User: What is the target?

Model: It is an immunity protein from Enterobacterales, possibly just one domain of it.

User: These are the starting sequences, each numbered sequentially rather than by an antibody scheme. Where do they meet?

Target: MIDLDRLAKEENISDVIAFLVRGEGGFGYPQMDRFFSRHNFSVIGNGEFIRVFEQLRQNGIVVWGDKMLVKKGPNWKEPKFVTEKKYGIE

Nanobody binder: QVQLVETGGGLVQAGGSLRLSCVASGGTSGIYTMGWFRQAPGKERDFVAGIRWDDGSTYYQDSVKGRFTISRDNAKNTVYLQMNSLKPEDTAVYYCKALLFYGGTPINYELVWGRGTLVTVSS

Predicted complex (target, then binder):
Amino acid sequence: MIDLDRLAKEENISDVIAFLVRGEGGFGYPQMDRFFSRHNFSVIGNGEFIRVFEQLRQNGIVVWGDKMLVKKGPNWKEPKFVTEKKYGIE
Amino acid sequence: QVQLVETGGGLVQAGGSLRLSCVASGGTSGIYTMGWFRQAPGKERDFVAGIRWDDGSTYYQDSVKGRFTISRDNAKNTVYLQMNSLKPEDTAVYYCKALLFYGGTPINYELVWGRGTLVTVSS
């Protein structure tokens, strides 16, 4: 059982974004923004989320899909908290 | 070009109340969030409260929940912070902040800060 508040507050925003887009279909940017709004609004309000998202896009970790969908990019890799099984995520 | 103007700061005794206002003016289409941050002497700027413009959802730092209330007037592009049960540790410069979202792909956005308004809570 994943504590999303803990995940969003304790892990690097870059790793959380990489986690959200790991599925085949990607993750919508508006849904990602609402995820952070619900679980760690300060990173939305202080501009950190947008800044980190742009860095990830520039570094090829995520890419744009259709209609503001966010997909894994060519440089995407499994977030460290997943590979270390910190939250029991497979 | 968007500008934020805060009002309502001042000196108040512990246990007292203040109401801050922040008016956004200029090219205000695209306001996505507005909120309040504060900076105490020698500290970094901390989130206090925020509001999403699309549905009016509000968010609070744990230390102010139950004491502070953020609200808005959409027609005036204004956000308010009602601060009750003030404590000396609430002393800080309070900054209004707006995130504007202009849309498009790639995403176009703007972060705007106000000048700040000083709140001093005496014991």
């Amino acid at each position: 059982m994943i504590d999303l508040d803990r995940l969003a507050k304790e892990e690097n925003i870059s790793d959380v974004i990489a986690f959200l887009v790991r599925g085949e279909g990607g993750f919508g940017y508006p849904q990602m923004d609402r995820f952070f709004s619900r679980h760690n609004f300060s990173v939305i309000g202080n501009g950190e989320f947008i800044r980190v998202f742009e860095q990830l896009r520039q570094n090829g970790i995520v890419v744009w899909g259709d209609k503001m969908l966010v997909k894994k990019g060519p440089n995407w890799k499994e977030p460290k908290f997943v590979t270390e099984k910190k939250y029991g995520i497979e | 070009q968007v500008q934020l103007v805060e009002t309502g700061g001042g000196l108040v005794q512990a246990g007292g109340s203040l109401r801050l206002s922040c008016v956004a003016s200029g090219g205000t289409s695209g306001i996505y969030t507005m909120g309040w941050f504060r900076q105490a002497p020698g500290k970094e700027r901390d989130f206090v409260a925020g509001i999403r413009w699309d549905d009016g959802s509000t968010y609070y730092q744990d230390s102010v929940k139950g004491r502070f209330t953020i609200s808005r007037d959409n027609a005036k592009n204004t956000v308010y912070l009602q601060m009750n049960s003030l404590k000396p540790e609430d002393t800080a410069v309070y900054y209004c902040k707006a995130l504007l979202f202009y849309g498009g792909t790639p995403i176009n956005y703007e972060l705007v800060w106000g000048r700040g308004t000083l709140v001093t809570v005496s014991s």

Model: The site is mostly helical, spanning the target's Tyr29 to Arg51, with Trp64 on a strand and Met68 in a loop. All structures and outcomes here are computed, with no experimental check.

User: The first candidate is Y32H. In CDR1, the binder's Tyr32 rests against the target's Asp33 and hydrogen-bonds to it. What happens?

Model: The substitution is predicted to strengthen binding, making this the running best. His32 keeps the hydrogen bond, while the binder's Lys97 loses one to the target's Gly45 backbone and its Leu99 eases off the target's Ile50. These contacts don't explain the gain.

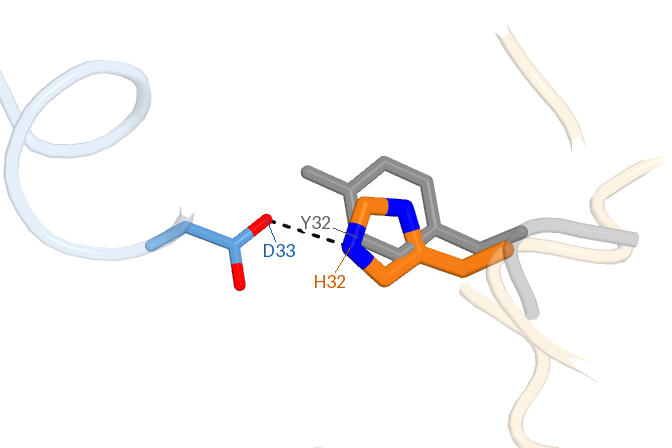
Y32H beside the target's Asp33, with the old side chain gray, the new one orange and target residues blue. Dashes in these pictures mark polar contacts in a single prediction; the text follows the consensus of the predictions, so the two can differ.

User: What about T33K, D54E and P106A together? The binder's Thr33 touches the target's Phe41, its Asp54 forms a salt bridge with Arg34, and its Pro106 lies against Tyr29, Trp64 and Met68.

Model: The calculation strongly disfavors them and finds no reliable complex. Lysine may suit an aromatic surface poorly, and alanine offers less packing than proline, but the effects can't be separated.

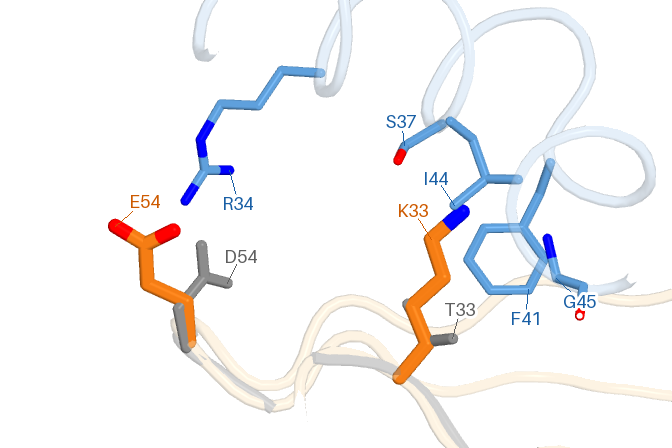
T33K and D54E, overlaid on the earlier pose, with the target's Arg34, Phe41 and Ile44.

User: And L111F? The binder's Leu111, in CDR3, sits against the target's Gly47.

Model: It comes out far behind in the prediction, without a dependable placement. The larger ring may be hard to accommodate among its present neighbors.

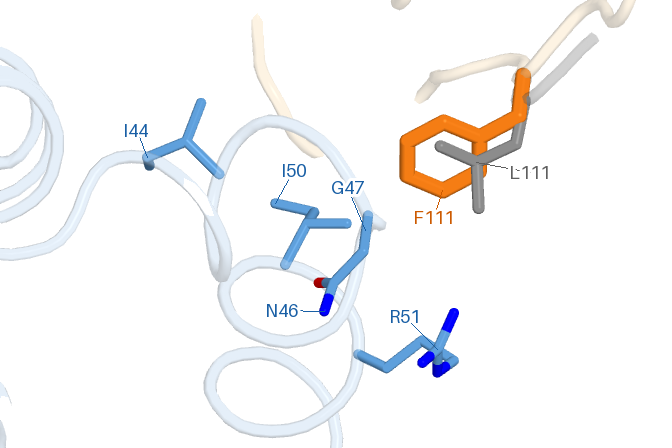
L111F with the target's Asn46, Gly47, Ile50 and Arg51.

User: How do G50L, D55G and L99V fare? The binder's Gly50 grazes the target's Phe41, its Asp55 pairs with Arg34, and its Leu99 brushes Ile44.

Model: The modelled interaction gets much weaker, and the docking becomes uncertain. Losing a salt bridge or adding bulk in place of glycine could be responsible, though neither is isolated.

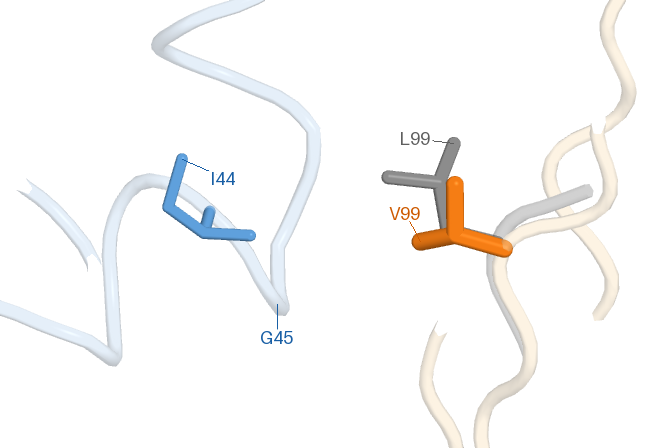
L99V, overlaid on the earlier pose, with the target's Ile44 and Gly45.

User: The binder's Tyr109, in CDR3, leans on the target's Ile50. What does Y109W do?

Model: Predicted binding is about the same, so tyrosine stays. Tryptophan reaches the target's Ile50, Arg51 and Glu54, and the binder's Lys97 gains a hydrogen bond to the target's Asn46 backbone. Extra contact need not bring an advantage.

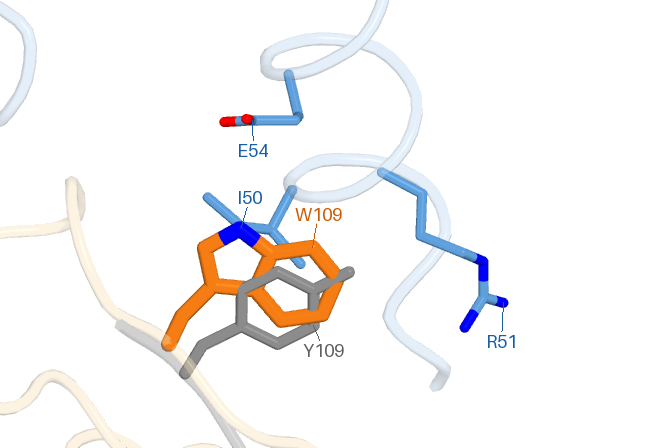
Y109W with the target's Ile50, Arg51 and Glu54.

User: What of R52P? In CDR2, the binder's Arg52 forms a salt bridge with the target's Asp33, hydrogen-bonds to Ser37 and lies against the like-charged Arg34.

Model: This is predicted to weaken binding greatly, leaving no trustworthy arrangement. Proline can make neither polar interaction and may also distort the loop.

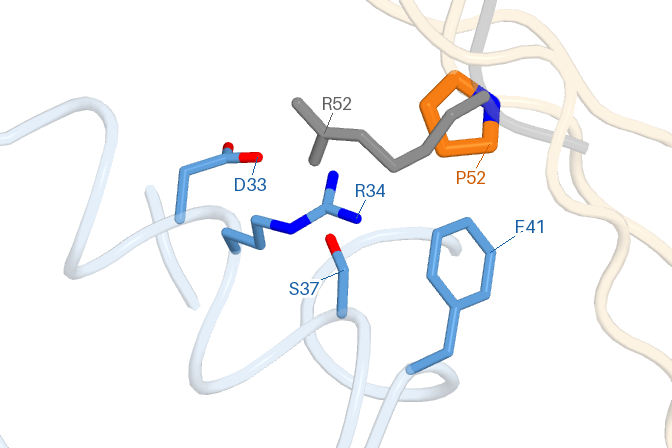
R52P with the target's Asp33, Arg34 and Ser37.

User: And Y59K, where the binder's Tyr59 in CDR2 covers the target's Ser37 and Phe41?

Model: It falls far behind in the prediction, with no settled complex. A flexible, charged chain probably replaces the flat ring poorly, especially near the target's positive Arg38.

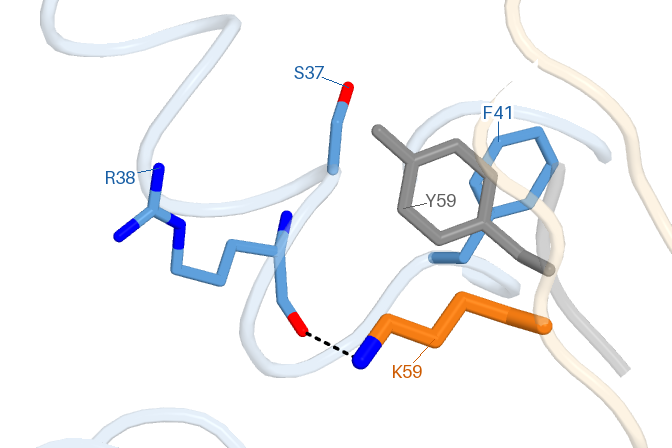
Y59K with the target's Ser37, Arg38 and Phe41.

User: H32E changes the binder's histidine that hydrogen-bonds to the target's Asp33. What follows?

Model: The calculation heavily disfavors it and cannot place the binder reliably. Tyrosine and histidine can both donate a hydrogen bond to aspartate, whereas glutamate would likely repel it.

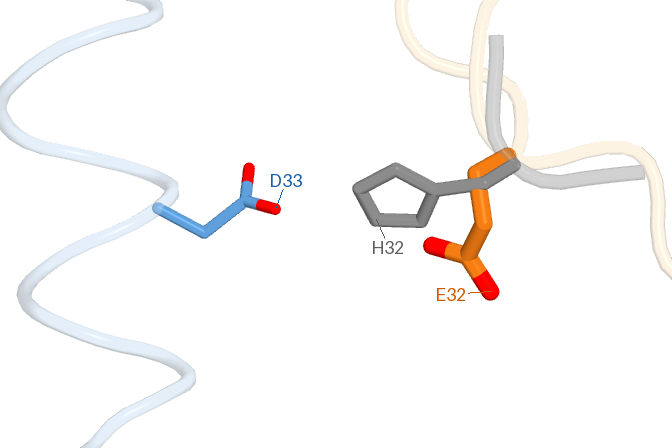
H32E with the target's Asp33.

User: What about G50Y, at the binder's CDR2 glycine that just reaches the target's Phe41?

Model: The modelled interaction weakens sharply, and no convincing pose emerges. Glycine has no side chain, so the space may simply be too tight for a ring.

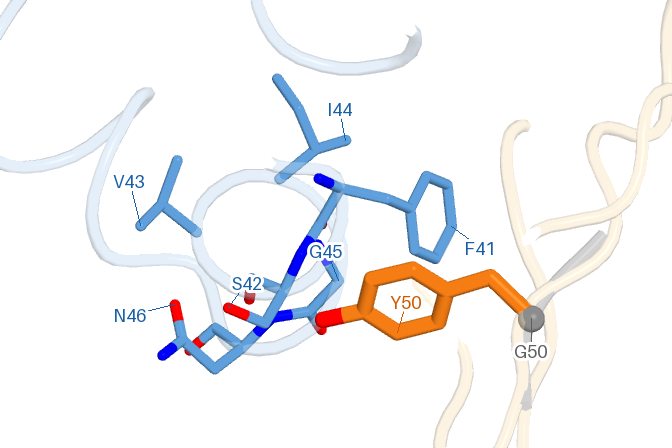
G50Y, overlaid on the earlier pose, with the target's Phe41, Ser42 and Ile44.

User: Y109Q replaces the binder's ring against the target's Ile50. How does it compare?

Model: It comes out well behind, with no firm predicted placement. Polar glutamine probably covers isoleucine less effectively than tyrosine or tryptophan does.

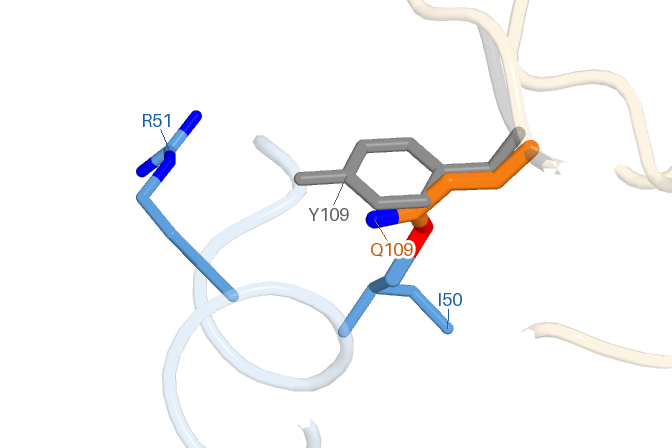
Y109Q with the target's Ile50 and Arg51.

User: And I51L? The binder's Ile51, in CDR2, has only glancing contact with the target's Phe41.

Model: The prediction is essentially unchanged, and isoleucine is retained. Leucine is just as marginal a contact, suggesting that this side chain does little at the interface.

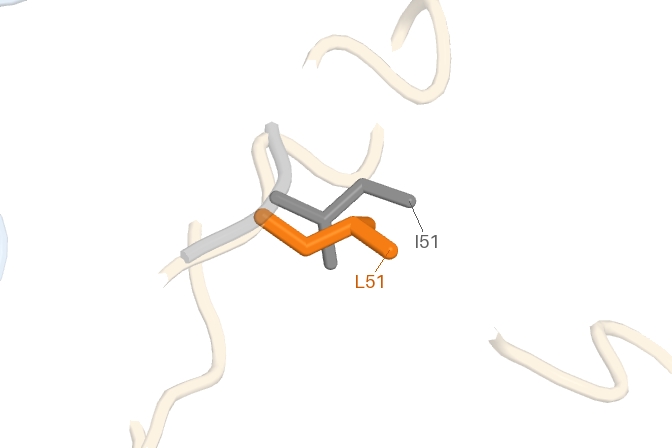
I51L, with no target residue close enough to be drawn.

User: What does Y109F do to the binder's tyrosine on the target's Ile50?

Model: It comes out level in the prediction and is not carried forward. Phenylalanine keeps that contact, and the binder's Leu111 now touches the target's Arg51. The ring appears to matter more than the hydroxyl.

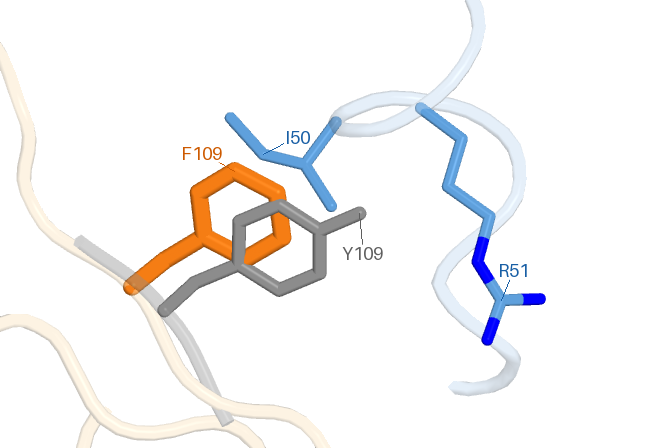
Y109F with the target's Ile50 and Arg51.

User: The binder's Ile107, in CDR3, only skims the target's Trp64. What about I107Y?

Model: The calculation favors it, and it joins His32 in the running best. Tyr107 packs properly against the target's Trp64, probably because its longer, flat side chain closes the gap.

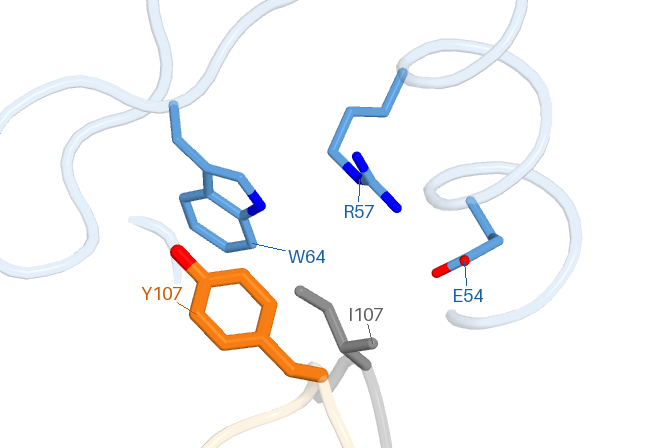
I107Y with the target's Glu54, Arg57 and Trp64.

User: How about R52N, Y59H and L111W? The binder's Arg52 engages the target's Asp33, Arg34 and Ser37, its Tyr59 meets Ser37 and Phe41, and its Leu111 meets Gly47.

Model: Together they are predicted to weaken binding severely, and the complex is poorly defined. Asparagine cannot supply arginine's salt bridge, but either ring substitution could also contribute.

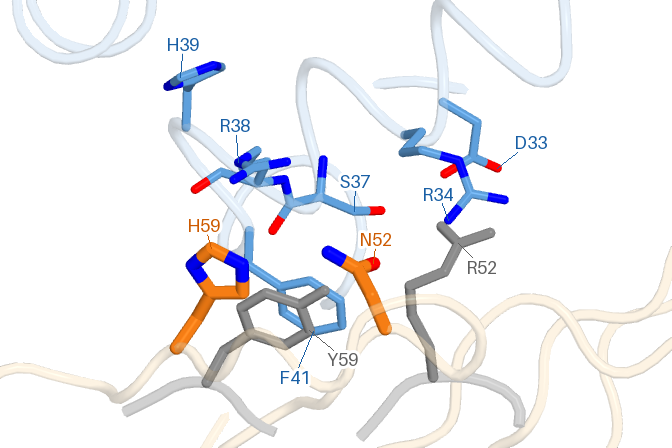
Y59H and R52N with the target's Asp33, Arg34, Ser37 and Phe41.

User: What does L111F do with Tyr107 in the binder? Its Leu111 still touches the target's Gly47.

Model: Again the modelled interaction is much weaker, with no credible docking. The tyrosine evidently does not help the binder accommodate this ring.

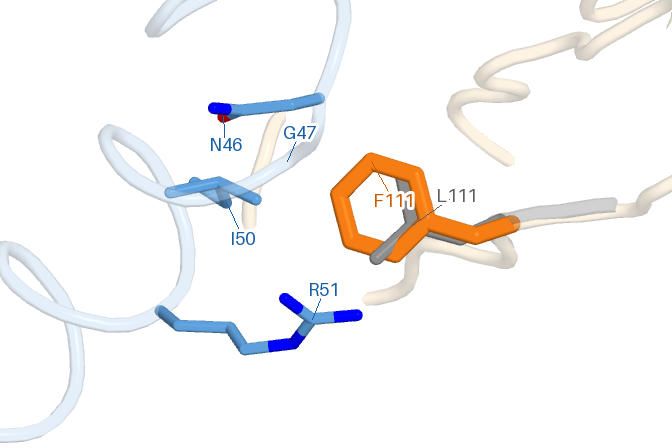
L111F with the target's Asn46, Gly47 and Ile50.

User: And T33I, K97S and L111F together? The binder's Thr33 touches the target's Phe41, and its Leu111 touches Gly47. Its Lys97, in CDR3, lies on the target's Gly45 and Asn46, near the like-charged Arg51.

Model: This candidate comes out far ahead in the prediction, and all three substitutions enter the running best. The binder's Ile33 contacts the target's Phe41 and Ile44, its Ser97 hydrogen-bonds to the Gly45 backbone, and its Phe111 spreads over Gly45, Asn46 and Gly47. Its framework Trp113 also reaches the target's Asn46.

Shortening the lysine may relieve repulsion and make room for phenylalanine, which would explain why L111F fares poorly alone. Still, no single substitution can be given the credit.

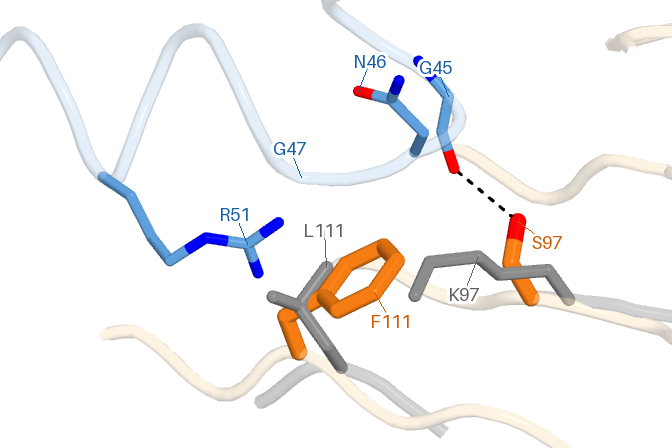
L111F and K97S with the target's Gly45, Asn46, Gly47 and Arg51.

User: What about R52D, Y107M and Y109L? The binder's Arg52 contacts the target's Asp33, Arg34 and Ser37, its Tyr107 rests on Trp64, and its Tyr109 on Ile50.

Model: They are strongly disfavored by the calculation, which yields no secure pose. An acid would face the target's acidic Asp33 and two rings disappear, so several causes are plausible.

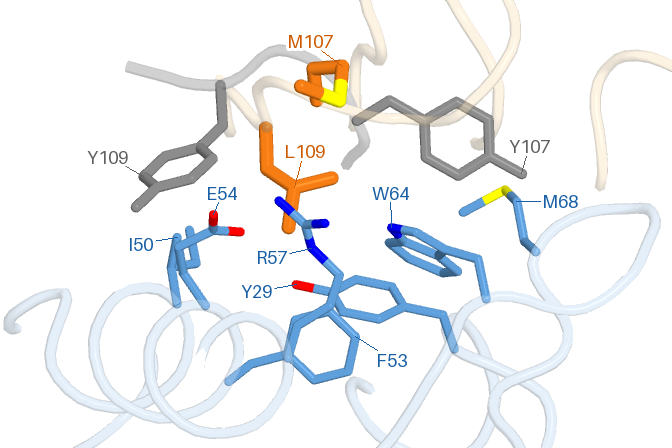
Y109L and Y107M with the target's Tyr29, Ile50 and Trp64.

User: And G50S, L99M and T105I? The binder's Gly50 and Leu99 lightly touch the target's Phe41 and Ile50 respectively, while its Thr105 sits against Met68.

Model: Predicted binding drops steeply, and the binder's position is unresolved. Every replacement of its Gly50 has fared poorly, which fits a tight space, though only tyrosine was tried alone.

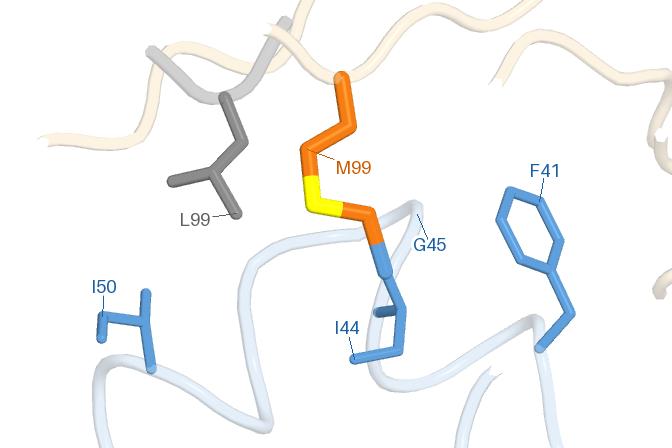
L99M with the target's Phe41, Ile44 and Ile50.

User: What does R52F do? The binder's Arg52 still pairs with the target's Asp33, hydrogen-bonds to Ser37 and lies along Arg34.

Model: The modelled interaction gets weaker, so arginine stays. Phenylalanine packs against the target's Arg34, Ser37 and Phe41, but apparently that does not repay the lost salt bridge and hydrogen bond.

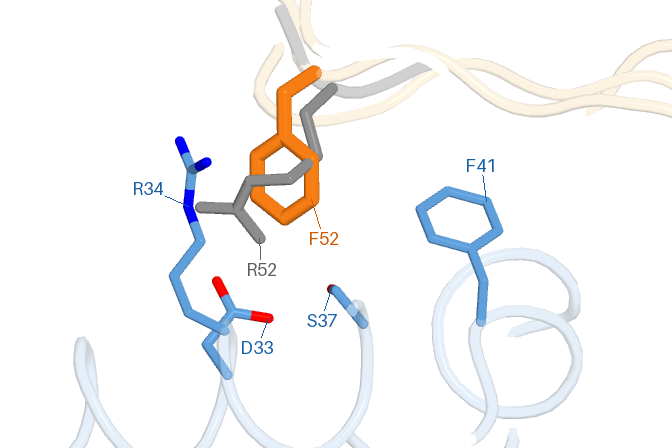
R52F with the target's Asp33, Arg34, Ser37 and Phe41.

User: Which design is best overall?

Model: It carries Y32H, T33I, K97S, I107Y and L111F, and comes out far ahead of the start, with a confidently predicted interface.

Its sequence: QVQLVETGGGLVQAGGSLRLSCVASGGTSGIHIMGWFRQAPGKERDFVAGIRWDDGSTYYQDSVKGRFTISRDNAKNTVYLQMNSLKPEDTAVYYCSALLFYGGTPYNYEFVWGRGTLVTVSS

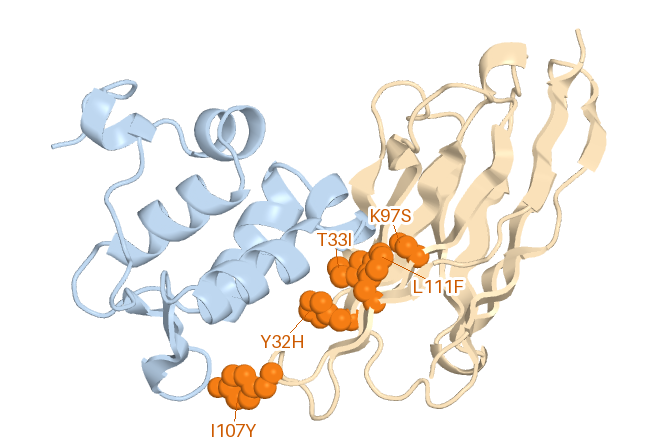
The whole complex, with the target pale blue, the binder pale orange and side chains that differ from the start as orange spheres.

User: So what does this target want from a binder?

Model: At the charged patch, the predictions favor the binder's His32 and Arg52 as partners for the target's Asp33. The binder's Asp54 and Asp55 pair with the target's Arg34, though neither was changed alone.

Elsewhere they favor hydrophobic cover. The binder's Ile33, Tyr59 and framework Phe47 surround the target's Phe41. Its Pro106 and aromatic Tyr107 meet the target's Trp64, and any of tyrosine, phenylalanine or tryptophan at binder position 109 serves against the target's Ile50. Over the target's Gly45 to Gly47, the binder's Phe111 is favored in the company of small, polar Ser97 and nonpolar Ile33.

The predictions argue against an acid at binder position 32, replacing Arg52, bulk at 50, lysine at 59, glutamine at 109, and introducing Phe111 on its own.